The target is an RNA polymerase alpha subunit C-terminal domain-containing protein from Desulfobacterales.

Target sequence: MEKQVAISILKGMTLSKCAHLHGISKLKCQTIVNTYCLKSNRALYDKLRWNPFDPGAPVTELRKHAQIFIDGAAINEKVTLHSSIWALPEVPIRILNALWESNFTDIQEILEYDQRSLLRLRNVGKGGLKKLLISLGKYGFSIKNIQKIPI

Starting minibinder: MTEEERERRVIERKFRRKGRILSIVIRAARSDPSLAWYARSARELRAELRRLERRHRRGEPVDQELMEVAAVIPSGGYGEIAEEAEERAQ

The two are predicted to dock like this:
């Protein structure tokens, strides 16, 4: 549903029509398309935000790059070592932001660190790290020196 | 090794790794016309990475600009293109 909502809006469906068709608010539709684009291409998304204090980008600006965002999301569906960190499923956005703010762009860069080193990063705690490690493990990836992961 | 040395090595590794990916894509496009757009983009990104690397060697802070350029590579799928190209060249 959220992927369909985001793509429809990017292709030109109004927020009002999309909200009606899916039985959700216009604000929710706007949030869905912004989150979709952010995860698809964070660097481009950051350039389209109205200002650094605005939590989102105007839909009109996102639509100018609709195909780029759709293509980026498609690239993220096949998770590899070369993938953006934003391709990892079920990792809280707050944790991905923390990694992004520490200059992580690719999954393989995370794998160069051990658990202690990741915990030293700003805004990365044990709960968030556990969710990150679970997501990485879905694809057979593990960080250094993490041979005993508590269950 | 000091924490400062570890951080410097991480940045240097990012420049090297990203540069290598882009160079492979550029080379692959010589025999694959479907990669022409990717090769054009890769040349521009590589030139920008090289400029940032020179500034970094001079001690200039480049973290934010490096992040903006480096993030394009995974979002655009350049790493996967480079990996496929190397496998075919085997």
């Amino acid at each position: 549903m959220e992927k369909q909502v985001a793509i429809s809006i990017l292709k030109g469906m109004t927020l009002s029509k999309c909200a009606h068709l899916h039985g959700i608010s216009k604000l929710k539709c706007q949030t869905i398309v912004n989150t979709y684009c952010l995860k698809s291409n964070r660097a481009l998304y950051d350039k389209l935000r109205w200002n650094p204090f605005d939590p989102g980008a105007p839909v009109t600006e996102l639509r100018k790059h609709a195909q780029i965002f759709i293509d980026g999301a498609a690239i993220n569906e096949k998770v590899t070592l070369h993938s953006s960190i934003w391709a990892l499923p079920e990792v809280p956005i707050r944790i991905l932001n923390a990694l992004w703010e520490s200059n992580f762009t690719d999954i393989q860069e995370i794998l160069e660190y051990d658990q202690r080193s990741l915990l030293r990063l700003r805004n990365v705690g044990k709960g968030g790290l556990k969710k990150l490690l679970i997501s990485l493990g879905k694809y057979g990836f593990s960080i250094k020196n993490i041979q005993k992961i508590p269950i | 090794m000091t924490e400062e040395e570890r951080e410097r090595r991480v940045i240097e590794r990012k420049f090297r790794r990203k540069g290598r990916i882009l160079s492979i894509v550029i080379r692959a496009a010589r025999s694959d016309p479907s990669l022409a757009w990717y090769a054009r983009s890769a040349r521009e990104l590589r030139a920008e990475l090289r400029r940032l690397e020179r500034r970094h060697r001079r001690g200039e802070p480049v973290d934010q600009e490096l992040m903006e350029v480096a993030a394009v590579i995974p979002s655009g799928g350049y790493g996967e293109i480079a990996e496929e190209a190397e496998e075919r060249a085997q």

Nothing here rests on measured affinities; the structures and binding outcomes are all computed predictions.

The first variant, K14R, A71V and E83Q, was strongly disfavored by the calculation. In the starting binder, Lys14 bound the target's Asn103 backbone and Glu109, Ala71 rested against target Trp100, and Glu83 hydrogen-bonded to target His82. The variant could not be docked reliably, so the cause was unclear, and the starting design remained the baseline.

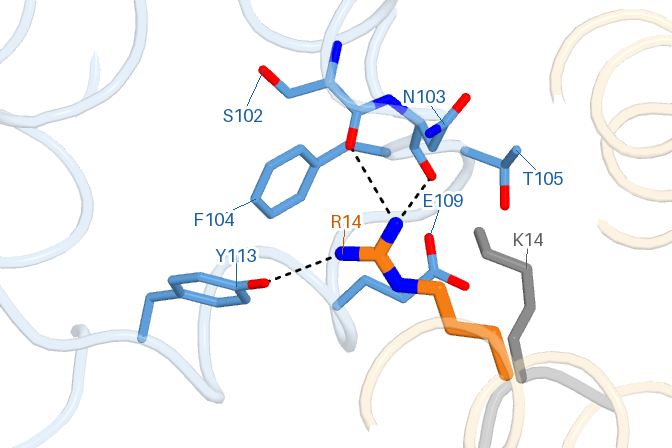
K14R, with the old side chain gray, the new one orange, and target residues including Asn103 and Glu109 blue. In every panel, a dashed line is a polar contact in that particular model; some don't hold up in repeat predictions, and the text doesn't count them.

With R9E, K18Y and D63S, predicted affinity increased greatly. Binder Arg9 had lacked a lasting partner, whereas Glu9 hydrogen-bonded to and leaned on target Tyr113. Tyr18 gave up lysine's salt bridge to target Asp106 but laid its ring against that residue, hydrogen-bonding to both it and Thr105. Position 63 still only grazed target Asn103. The credit could not be divided, and all three substitutions entered the baseline.

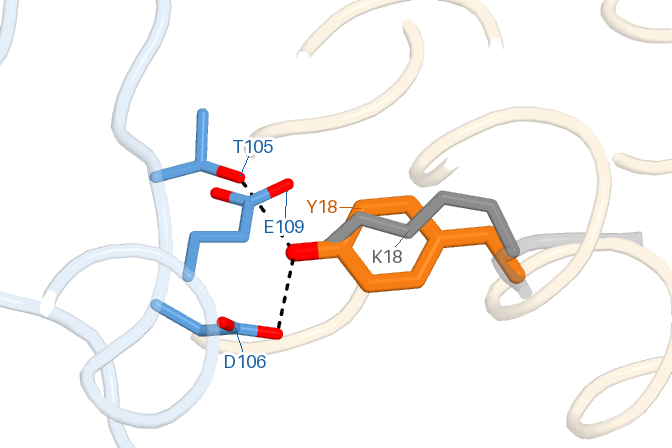
K18Y beside target Thr105, Asp106 and Glu109.

Combining R13K, Y18R and E80L was predicted to impair binding severely. These substitutions shortened the binder side chain paired with target Glu112, removed the ring at Asp106, and eliminated the group hydrogen-bonding to Thr80. No dependable complex emerged to show which mattered.

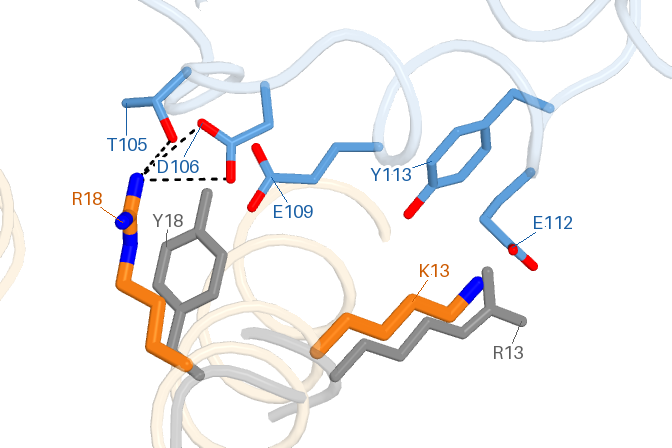
Y18R and R13K near target Thr105, Asp106 and Glu112.

R17T, A71Q and P74S were expected to reduce affinity sharply. Binder Arg17 had formed salt bridges with target Asp106 and Glu109, which a short, neutral threonine could not replace. Gln71 contacted target Asn41 and Ala43 instead of Trp100. Ser74 found hydrogen bonds to target Asp106 and the His82 backbone, but lost proline's close fit against Ser84, Thr105 and Asp106.

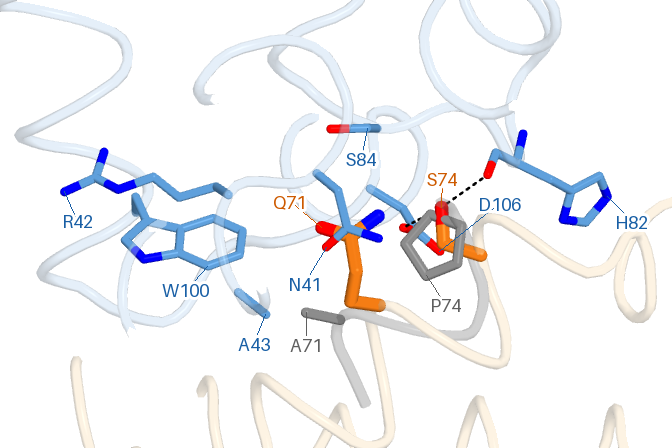
P74S and A71Q among target Asn41, Ala43, His82, Trp100 and Asp106.

E3Q, R6L and E80S were predicted to be advantageous. In the binder's first helix, Leu6 exchanged arginine's hydrogen bond to the target Ser102 backbone for broader packing against Phe104, Tyr113, Ser117 and Leu121. This largely hydrophobic patch plausibly suited leucine better than a charged residue. Gln3 settled against target Leu121, while Ser80 largely let go of Thr80 and His82. This variant became the baseline.

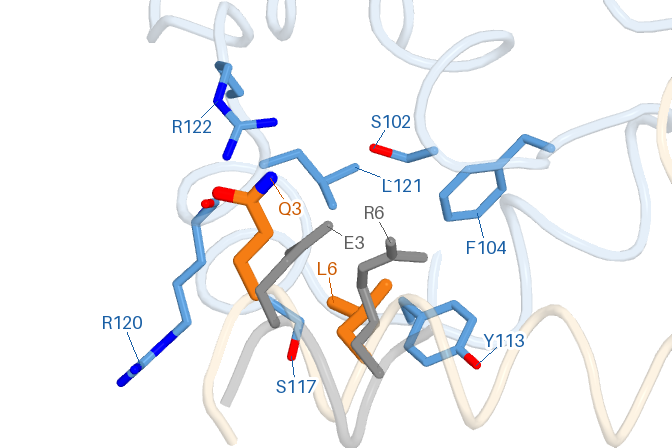
R6L and E3Q by target Phe104, Tyr113, Ser117 and Leu121.

The calculation strongly disfavored R17T, M67F and S80T. Binder Thr17 lost arginine's bonds to target Asp106 and Gln108. Phe67 touched the same target residues as methionine (Trp100, Asn103 and Thr105), and Thr80 made no lasting contact. Position 17 was the most visible loss, although the rigid ring at 67 may also have contributed.

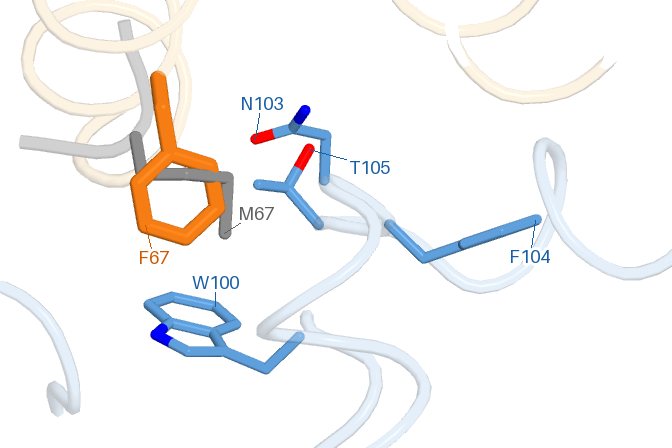
M67F against target Trp100, Asn103 and Thr105.

Predicted affinity decreased steeply with V10L, K14Y and R17K, and the binding mode became uncertain. Binder Val10 had nestled against target Asn103, Phe104 and Tyr113, with Lys14 one helical turn away. Enlarging both might have crowded this area, and tyrosine could not maintain the salt bridge to target Glu109.

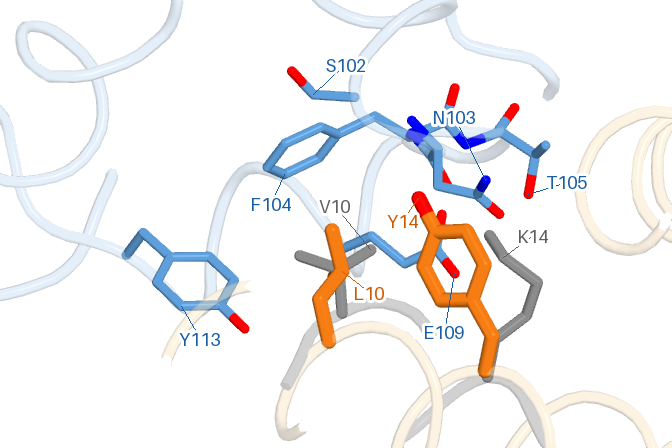
V10L and K14Y laid onto the baseline pose, near target Asn103, Phe104, Glu109 and Tyr113.

R17L, S63Q and A71I were predicted to be very damaging. Binder Leu17 still lay against target Gln108 but offered neither a charge nor a side-chain hydrogen bond. Gln63 added packing with target Asn103, and Ile71 reached Ala43 as well as Trp100. However, binder Pro74 lost its contacts, perhaps because the bulkier residues displaced the third helix.

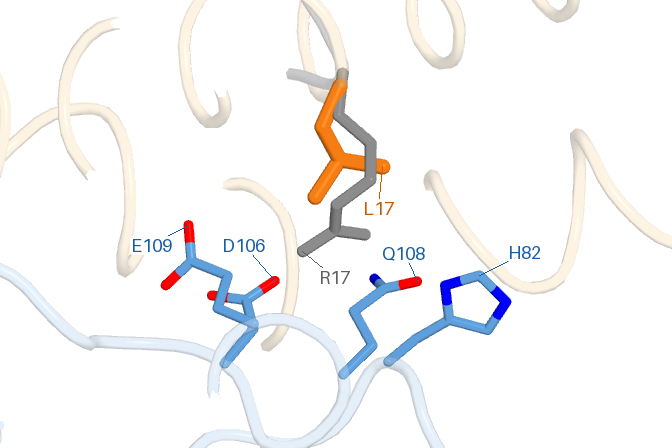
R17L beside target Asp106, Gln108 and Glu109.

Y18F, I21M and G79N were expected to reduce affinity substantially. Without the hydroxyl, binder Phe18 lost the hydrogen bonds to target Thr105 and Asp106 and only brushed the latter, suggesting that a ring alone was insufficient. Met21 had no consistent partner and Asn79 gained packing with target His82, while binder Ala71 slipped off Trp100.

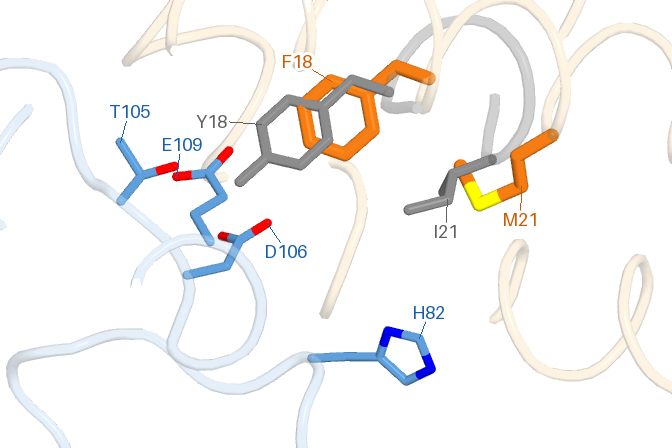
Y18F and I21M near target His82, Thr105 and Asp106.

Q3E, Y18K and H56W were predicted to impair binding. Binder Glu3 gained a salt bridge to target Arg122, and Trp56 stayed clear of the target. Lys18 paired with target Asp106 but lacked tyrosine's packing and Thr105 hydrogen bond, and neighboring Arg17 switched from Asp106 and Gln108 to Glu112. The new charge pairs apparently did not compensate.

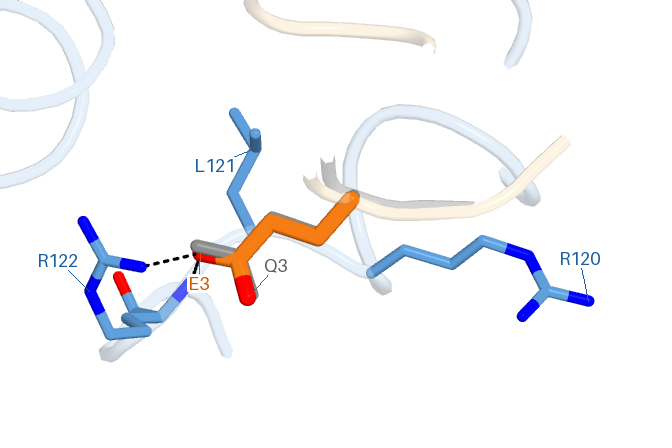
Q3E beside target Arg120, Leu121 and Arg122.

For E7L, K14N and G79H, predicted affinity fell markedly. Leucine could not reproduce binder Glu7's hydrogen bond to target Ser102, and asparagine lacked Lys14's reach and charge for Glu109. Gly79 had been only marginally near target His82. Without a trustworthy model of the complex, these explanations remained tentative.

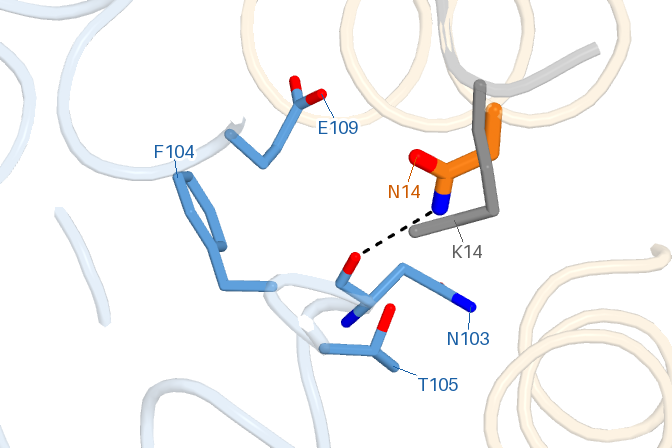
K14N near target Asn103, Thr105 and Glu109.

V10R, R17Y and P74N were heavily disfavored by the calculation. Binder Arg10 kept valine's partners and added salt bridges to target Glu109 and Glu112, but Gln3 and Leu6 lost contact with target Leu121 and Ser117, respectively. Tyr17 exchanged the Asp106 salt bridge for a hydrogen bond to target His82. Asn74 hydrogen-bonded to Asp106 but packed less broadly than proline.

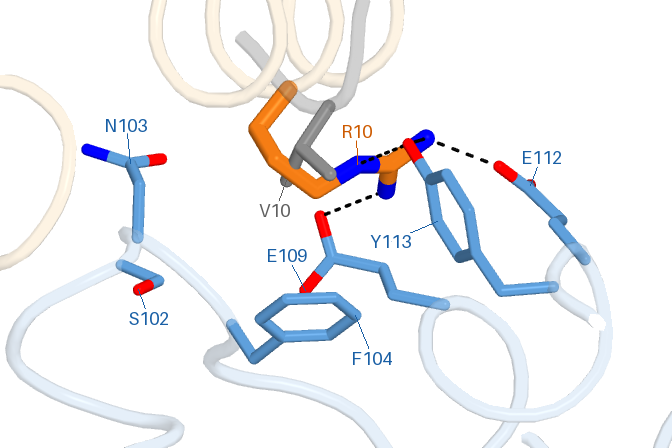
V10R among target Phe104, Glu109, Glu112 and Tyr113.

E7P, R13Q and E83Y were predicted to weaken binding greatly and gave no convincing docked structure. Proline probably strained the binder's first helix, besides removing the hydrogen bond to target Ser102. Gln13 could not form a salt bridge with target Glu112, and Tyr83 replaced the carboxylate that had bound target His82.

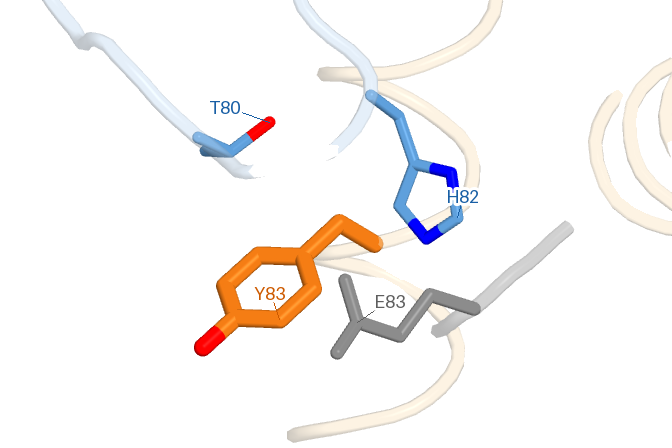
E83Y near target Thr80 and His82.

Q3I, V10R and R17Q were expected to reduce affinity. Binder Arg10 again reached target Glu109 and Glu112, and Leu6 again lost Ser117, hinting that arginine shifted the helix. Ile3 left target Leu121, and Gln17 made no persistent contact. The contacts did not explain why this decline was smaller than with the other Arg10 variant.

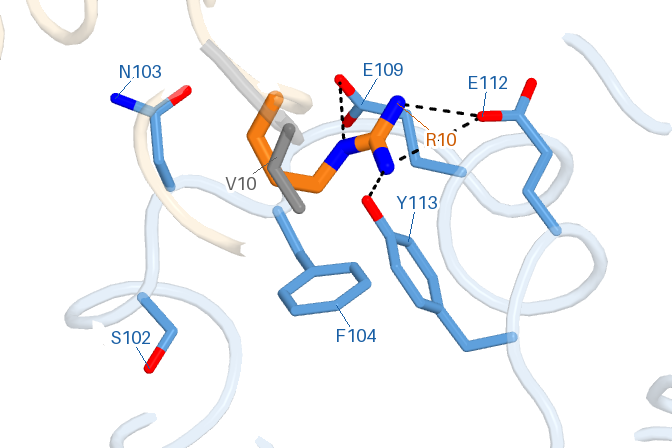
V10R beside target Asn103, Glu109, Glu112 and Tyr113.

L6R, E9R and K14A were predicted to be highly damaging, leaving no credible placement on the target. The first two undid substitutions carried in the baseline, returning positive charges to the area around target Tyr113. Ala14 had no side-chain group to bind target Asn103, Thr105 or Glu109.

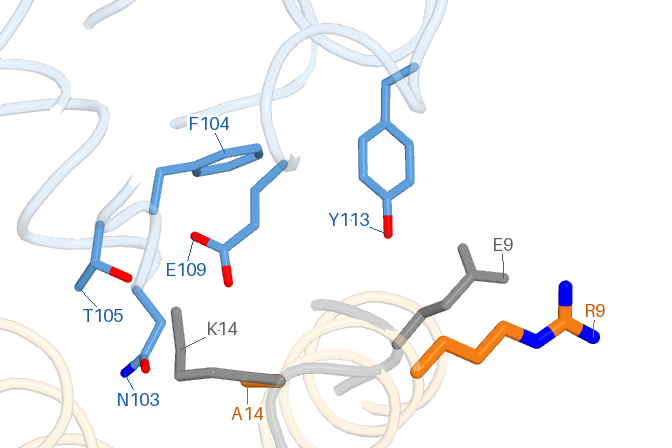
K14A and E9R overlaid on the baseline pose, near target Asn103, Glu109 and Tyr113.

With M1V, K14R and E68H, predicted affinity decreased considerably. Binder Val1 kept the backbone hydrogen bond to target Arg120, and position 68 remained peripheral. Arg14 preserved the Glu109 salt bridge and Asn103 backbone bond, but not the Thr105 hydrogen bond. Binder Gln3, Leu6 and Glu7 all lost interactions, so the larger head group may have unsettled the helix.

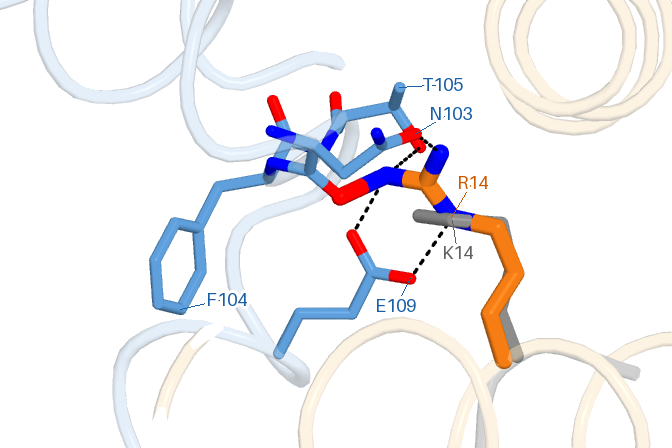
K14R against target Asn103, Thr105 and Glu109.

E9Q, L66K and S75R were disfavored by the calculation. Binder Gln9 engaged target Tyr113 much as glutamate had, and Lys66 found no partner. Arg75 lost serine's contact with target Asn41, while binder Ser63 lost its hydrogen bond to Asn103. Added positive charge may have hurt, but no single cause was isolated.

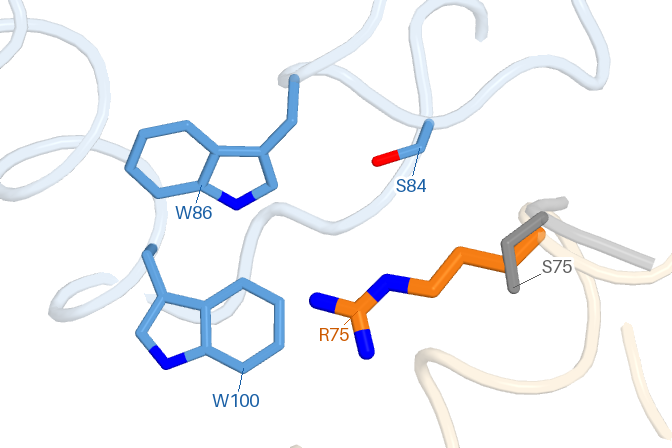
S75R near target Ser84, Trp86 and Trp100, with the old binder laid onto the new pose.

The best design overall carried E3Q, R6L, R9E, K18Y, D63S and E80S. It had a confidently modelled interface and was predicted to bind far better than the start.

Final sequence: MTQEELEREVIERKFRRYGRILSIVIRAARSDPSLAWYARSARELRAELRRLERRHRRGEPVSQELMEVAAVIPSGGYGSIAEEAEERAQ

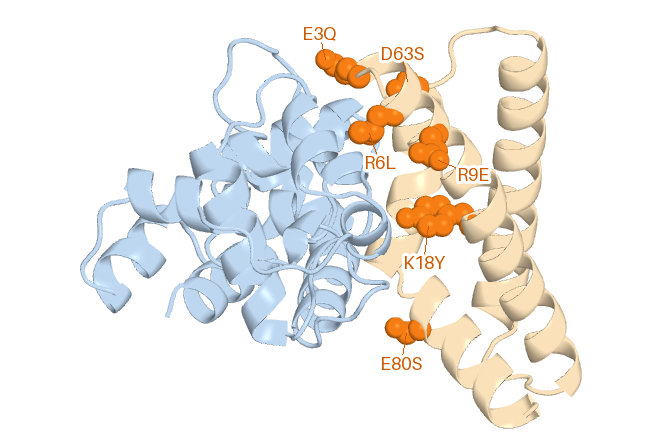
The final complex, with the target pale blue, the binder pale orange, and side chains that differ from the start as orange spheres.

Since substitutions always came in groups, preferences at single positions were inferences. The predictions favored a first helix with leucine at 6 and compact valine at 10 against the target's Phe104 and Tyr113 patch, flanked by Gln3 at Leu121, Glu7 at Ser102 and Glu9 at Tyr113. Further along, they favored basic binder residues facing the target's acids: Arg13 for Glu112, Lys14 for Glu109 and Arg17 for Asp106. Position 18 did best as tyrosine, offering both a ring and a hydroxyl to target Thr105 and Asp106. Supporting contacts came from binder Ser63 at Asn103, Met67 and small Ala71 at Trp100, Pro74 at Ser84, and Glu83 at His82.

The calculations argued against replacing binder Lys14 or Arg17, even with another basic residue, against enlarging positions 10 or 71, and against giving up Tyr18 or Pro74. Extra salt bridges were not favored when existing packing was lost alongside them.